A binder for this site on the DUF86 domain-containing protein from Gammaproteobacteria faced a mixed chemical problem. The largely helical surface set aliphatic and aromatic side chains, which favor burial, among charged and amide groups, which need water or a polar partner.

Target sequence: MDEQLVAQKLESLRRCIERVESRLPKNLSALLEDVDAQDIISLNLTRAVQMCVDIASHWLAEHAGATSPKTMGQTFEALATSGIIDHGLAERMRKSVGFRNVMVHNYDEVNWEIVFSICKFHLNDFKEFARVFSDMFE

Starting minibinder, 67 residues: MSDDPGDPEEDVRGGAELGAETTAEANVGEGLEKAIKFAEENIGFSKKFKKIFKETLEKKIKELEAQ

Backbone model:
Amino acid sequence: MDEQLVAQKLESLRRCIERVESRLPKNLSALLEDVDAQDIISLNLTRAVQMCVDIASHWLAEHAGATSPKTMGQTFEALATSGIIDHGLAERMRKSVGFRNVMVHNYDEVNWEIVFSICKFHLNDFKEFARVFSDMFE
Amino acid sequence: MSDDPGDPEEDVRGGAELGAETTAEANVGEGLEKAIKFAEENIGFSKKFKKIFKETLEKKIKELEAQ
Repeated sequence: MDEQLVAQKLESLRRCIERVESRLPKNLSALLEDVDAQDIISLNLTRAVQMCVDIASHWLAEHAGATSPKTMGQTFEALATSGIIDHGLAERMRKSVGFRNVMVHNYDEVNWEIVFSICKFHLNDFKEFARVFSDMFE
Repeated sequence: MSDDPGDPEEDVRGGAELGAETTAEANVGEGLEKAIKFAEENIGFSKKFKKIFKETLEKKIKELEAQ
């Protein structure tokens, strides 16, 4: 297993989460009025999702005995089937990939209330994912 | 895995579902009708996204209000 590559991805993921948390305004009104925060948060959410996909794909490539995922969403399901993360987390991570892809392709039409809610209620999913893999290398 | 080989239909479904679930959680107590009206006026994105978002939001708010 390429431990150094995964460790670099985990550190990048941690920094992305920190930037989202530190830049998230107190309320939705402040986010709507702060274009710089909008850009920083969306970029780092996008990168956080990508780091999680990269880590999951790397793990599966090293341990992909019975199944090979065809999509990014199936990647997280394969981790859950392997016992690495629970199925609830896998489902939420899969949905996060979907939201990131929609946001990237429709940035001019992003609904910042939805983004604000994701930052308030679902950043812990990225933290839980990161903890699973960081524990493997300790 | 390539940079962009997702399933656009599944991406829209998952993204709208996550968005609606988080929006419902953020607006507990604000009432189903208000949340749906806001979503119809401010969602953005495609018609398919809006449809799935609205359906999921209604379901999630009813679940939260039943608790």

All structures and outcomes here were computed, and none was confirmed by experiment. Each variant was made from, and compared with, the best design up to that point, called the baseline.

## Gly44 to Lys

Once Gly44 was changed to Lys, the binder was predicted to grip more loosely than the baseline. This loop glycine had only grazed target Glu109, and the variant could not be placed reliably, so contacts did not explain the loss. The baseline stood.

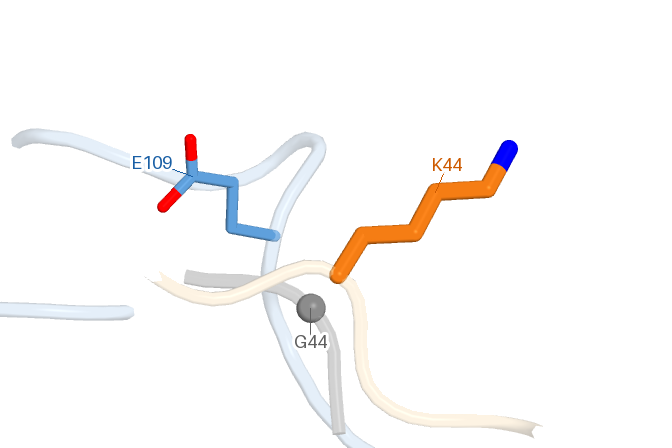
Gly44 to Lys near target Glu109, with the old side chain gray, the new one orange and target residues blue. Here and below, any dashes link polar atoms that lie close in one sampled model; a bond that most other predictions lack is treated as absent in the text.

## Thr22 to Ala

Thr22 to Ala gave a better predicted binder and was carried forward. Both side chains lay against target Ser117 and Ile118 from the first helix, but binder Glu25 now also met target Phe121. Removing threonine's branch may have let the helix settle more snugly.

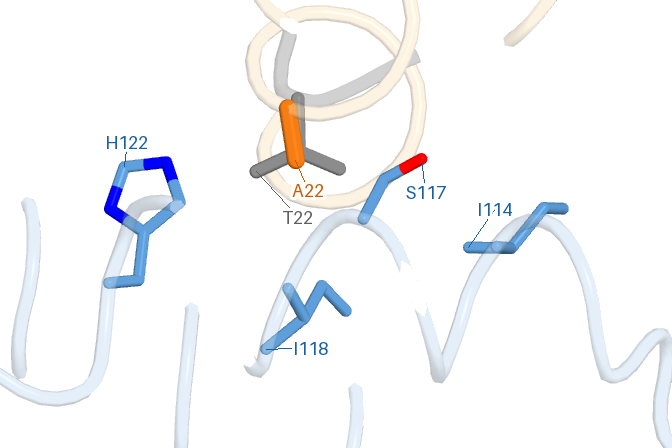
Thr22 to Ala with target Ile114, Ser117, Ile118 and His122.

## Positions 10, 15, 43 and 53

The predicted effect of Glu10 to Arg, Gly15 to Leu, Ile43 to Val and Phe53 to Tyr was to reduce binding sharply, and the set was dropped. No dependable complex emerged. Arginine reversed a charge that had paired with target Arg94, and leucine added bulk near target Gly98 and Phe99. Repulsion and crowding were both plausible, but neither was isolated.

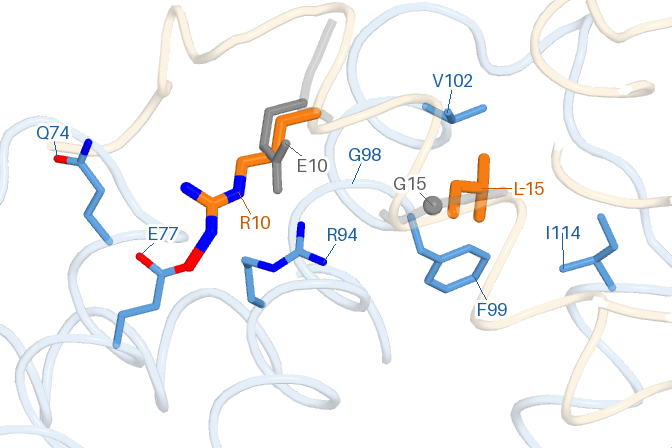
Gly15 to Leu and Glu10 to Arg with target residues including Arg94, Gly98 and Phe99.

## Phe45 to Ile

Following Phe45 to Ile, the target was expected to be bound less well than by the baseline. The loop phenylalanine had touched target Phe99, Val102, Asn106, Val110 and Asn111, with a backbone hydrogen bond to Glu109. Isoleucine met only Asn106 and Glu109, and binder Phe49 lost Phe99 too. The broader ring apparently covered this patch better, and it stayed.

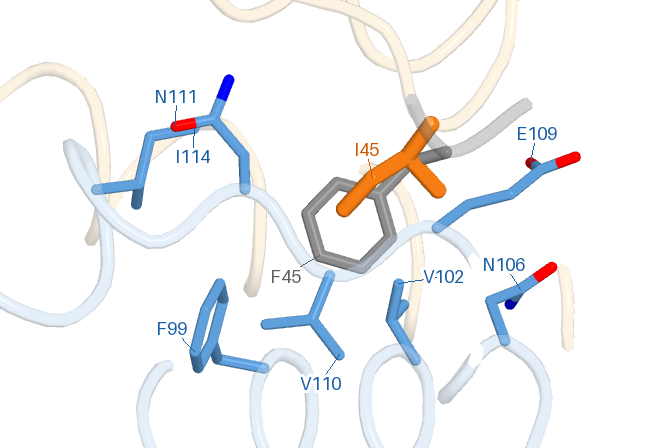
Phe45 to Ile with target residues including Phe99, Val102, Asn106 and Glu109.

## Positions 14, 17, 22 and 49

With Gly14 to Tyr, Glu17 to Ile, Ala22 to Thr and Phe49 to Trp in place, the modelled grip was far looser and the binder's position uncertain. The set removed a salt bridge to target Lys95, restored the less favored threonine and added bulk at the interface. The blame could not be divided, and none was kept.

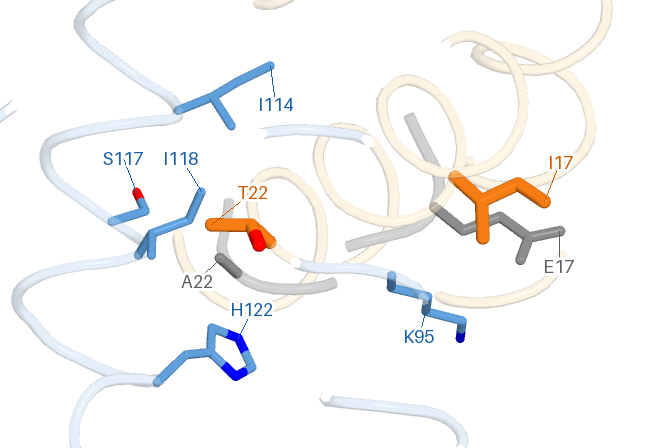
Ala22 to Thr and Glu17 to Ile with target residues including Lys95, Ser117 and Ile118.

## Ala39 to Val

Ala39 to Val yielded a worse predicted binder and was discarded. This second-helix alanine had no steady target contact, and the variant had no trustworthy placement. Valine, a poorer helix former, may have disturbed the binder's own fold.

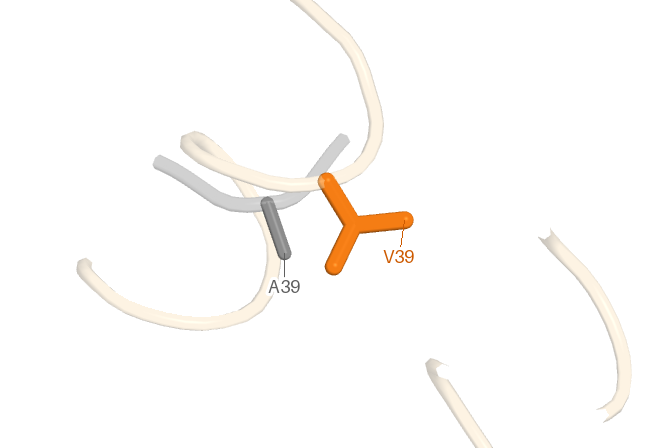
Ala39 to Val, with no target residue close enough to draw.

## Asn27 to Lys

What Asn27 to Lys did to predicted binding was improve it greatly. Asparagine had made no lasting target contact, whereas lysine reached from the first helix to form a salt bridge with target Glu113. Packing also shifted: binder Ile43 took over from Phe49 against target Ile114, and binder Phe45 traded target Phe99 and Asn111 for Glu109. The charge pair was the likeliest cause, and Lys27 joined the baseline.

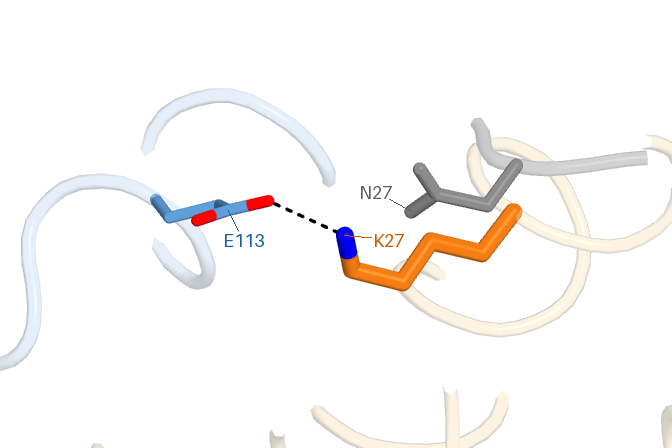
Asn27 to Lys with target Glu113.

## Asn42 to Gln

After Asn42 to Gln, the target was predicted to be held less well, so asparagine remained. In the second helix, Asn42 had made a backbone hydrogen bond with target Asn111. Glutamine still bonded to Asn111, but binder Ile43 lost target Ile114, and binder Phe45 exchanged target Asn106 and Glu109 for Asn111. The extra methylene perhaps displaced the adjoining loop, outweighing a new salt bridge from binder Glu17 to target Arg94.

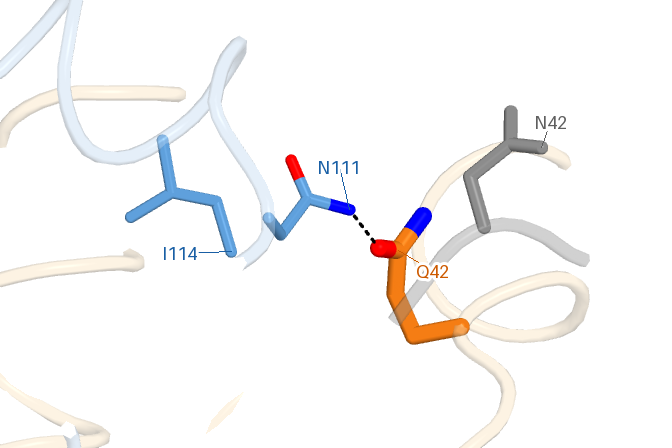
Asn42 to Gln with target Asn111 and Ile114.

## Positions 5, 11, 15 and 43

Once Pro5 to Tyr, Asp11 to Asn, Gly15 to Ala and Ile43 to Leu were made, the computed grip was much looser, and the baseline stood. Tyr5 rested on target Met72, and Ala15 on target Phe99 and Val102. However, position 11 lost its hydrogen bond to target Asn101, binder Glu17 lost its salt bridge to target Lys95, and binder Phe45 and Phe49 each shed packing. The new contacts seemingly failed to repay the losses.

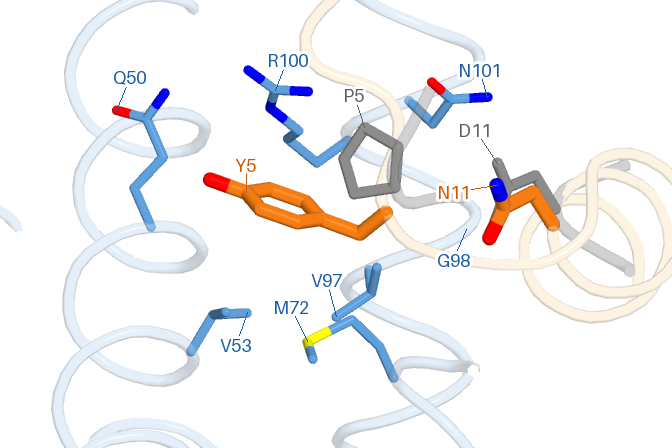
Asp11 to Asn and Pro5 to Tyr with target residues including Met72, Gly98 and Asn101.

## Phe38 to Trp

Phe38 to Trp made a better binder by prediction and was retained. From the second helix, phenylalanine had leaned on target Glu113 and Ile114. Tryptophan lay against Asn111 and Glu113 and hydrogen-bonded to the latter. Its indole NH, a donor that phenylalanine lacks, probably suited this polar spot.

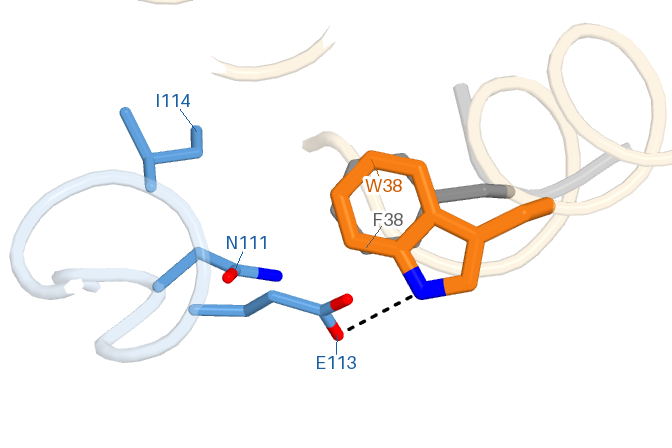
Phe38 to Trp with target Asn111, Glu113 and Ile114.

## Phe53 to Leu

The computed effect of Phe53 to Leu was a large reduction in binding, and phenylalanine stayed. Its ring had extended from the third helix to target Ile114, while the variant had no well-defined binding position. The smaller leucine may have left that space underfilled.

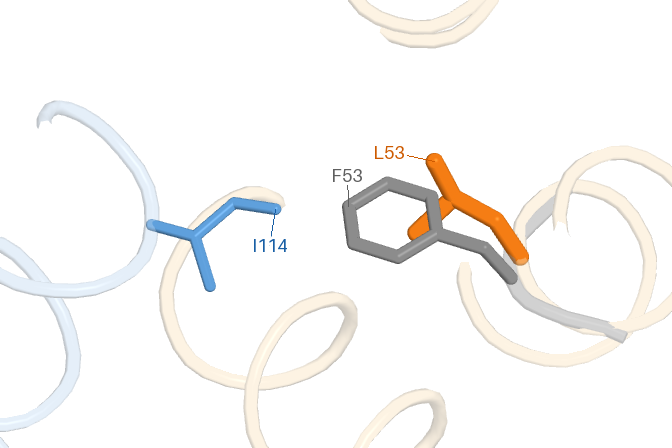
Phe53 to Leu with target Ile114, the variant laid onto the earlier design's pose.

## Trp38 to Arg

Following Trp38 to Arg, the target was expected to be bound far less well, and tryptophan was kept. Arginine formed a salt bridge with target Glu113 but gave up the ring's packing against it and Asn111. Binder Phe49 also replaced Ile43 against target Ile114. Charge pairing apparently could not substitute for aromatic surface here.

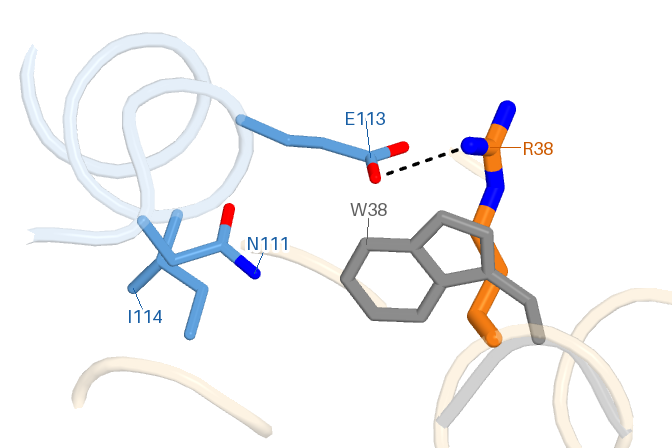
Trp38 to Arg with target Asn111, Glu113 and Ile114.

## Phe53 to Ile

With Phe53 changed to Ile, the predicted grip was far looser, and the mutation was rejected. The ring that had met target Ile114 was gone, and the complex was again uncertain. Together with leucine, this suggested that hydrophobicity was insufficient without the ring's size or shape.

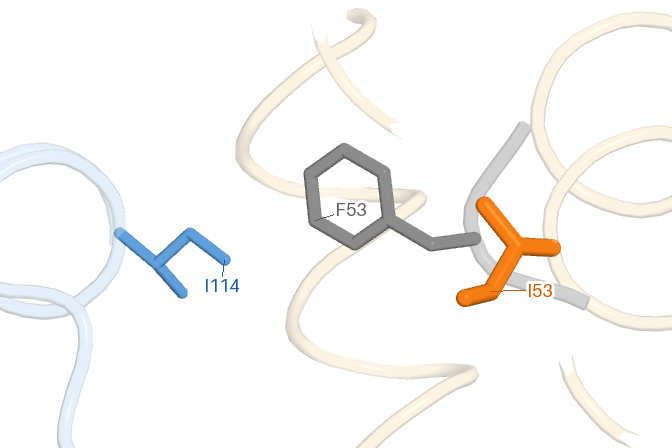
Phe53 to Ile with target Ile114.

## Positions 11, 27, 43 and 45

Asp11 to Tyr, Lys27 to Arg, Ile43 to His and Phe45 to Asn together gave a far worse predicted binder, and none was kept. The original residues had supplied, respectively, a hydrogen bond to target Asn101, a salt bridge to Glu113, and packing against Ile114 and around Val102. With all disturbed and no reliable arrangement to inspect, no single cause could be assigned.

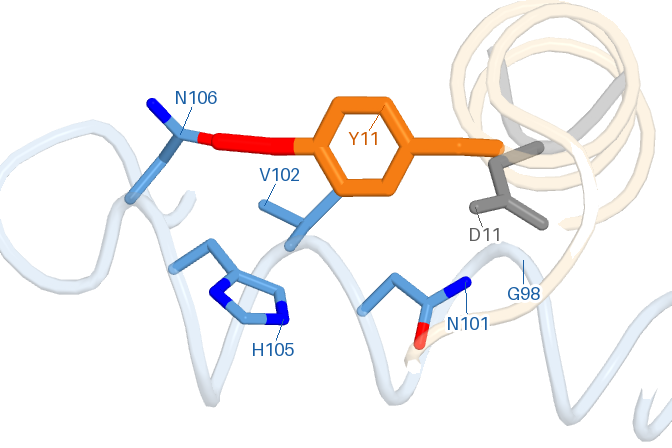
Asp11 to Tyr with target residues including Gly98, Asn101 and His105.

## Positions 5, 11, 22 and 27

What Pro5 to Tyr, Asp11 to Asn, Ala22 to Ser and Lys27 to Phe did to modelled binding was reduce it severely, leaving the baseline unchanged. Asn11 kept the hydrogen bond to target Asn101, Tyr5 added a backbone bond there, and Ser22 bonded to target His122. Yet the salt bridges from binder positions 27 and 10 to target Glu113 and Arg94 vanished. Losing Lys27 probably contributed, given its earlier benefit alone.

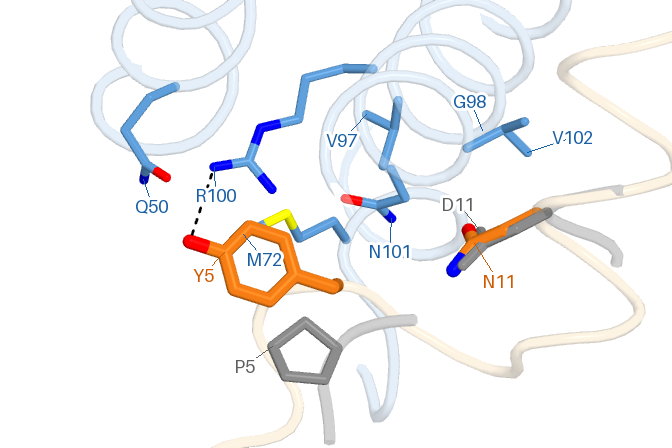
Asp11 to Asn and Pro5 to Tyr with target residues including Met72, Gly98 and Asn101.

## Positions 1, 7, 43 and 44

Following Met1 to Gln, Asp7 to Ile, Ile43 to Val and Gly44 to Lys, the target was predicted to be bound better, and all four loop mutations were kept. Unlike aspartate, Ile7 settled against target Asn101, Val102 and His105. Val43 only brushed target Ile114, while Gln1 and Lys44 made no steady contact. Binder Trp38 gained target Ile114 and binder Phe45 gained target His105, although the salt bridge to target Arg94 was lost. Ile7 was a plausible but unisolated contributor, and Lys44, unfavorable alone in the starting design, was tolerated in this company.

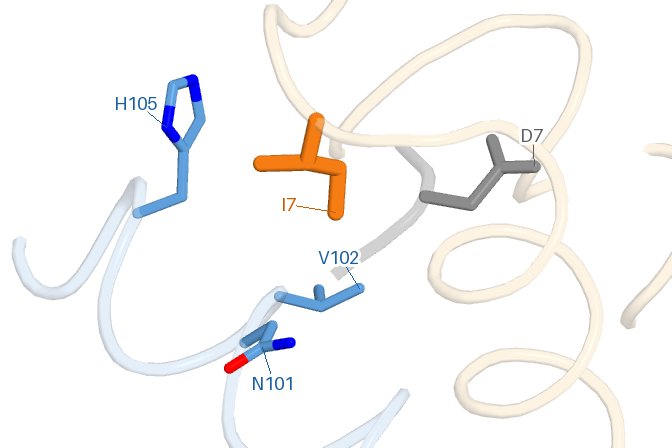
Asp7 to Ile with target Asn101, Val102 and His105, the old binder laid onto the new pose.

## What the site favored

This last variant was the best overall, predicted to bind far better than the start and modelled with a confident interface. It carried Gln1, Ile7, Ala22, Lys27, Trp38, Val43 and Lys44.

Final sequence: QSDDPGIPEEDVRGGAELGAEATAEAKVGEGLEKAIKWAEENVKFSKKFKKIFKETLEKKIKELEAQ

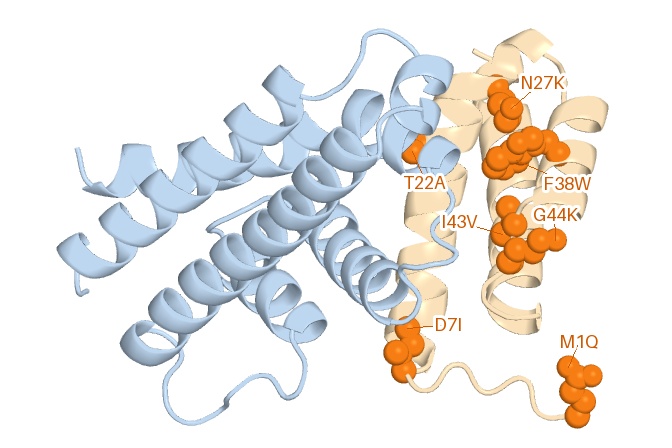
The final complex, target pale blue and binder pale orange, with side chains that differ from the start as orange spheres.

The predictions favored a small alanine at binder position 22, against target Ser117 and Ile118, and both Lys27 and Trp38 around target Glu113, one supplying charge and the other a hydrogen-bonding ring. They preferred binder Asn42 beside target Asn111, and phenylalanines at 45 and 53 against target Val102 and Ile114. A nonpolar residue at 7 had support only in combination.

The binder's first helix also contributed Asp11 to target Asn101, Glu17 and Glu21 to target Lys95, and Leu18 to the patch around target Ile118, though none was varied alone. The predictions disfavored aliphatic replacements at 45 and 53, arginine at 38, valine at 39, a longer amide at 42, and combinations that disturbed several established contacts at once.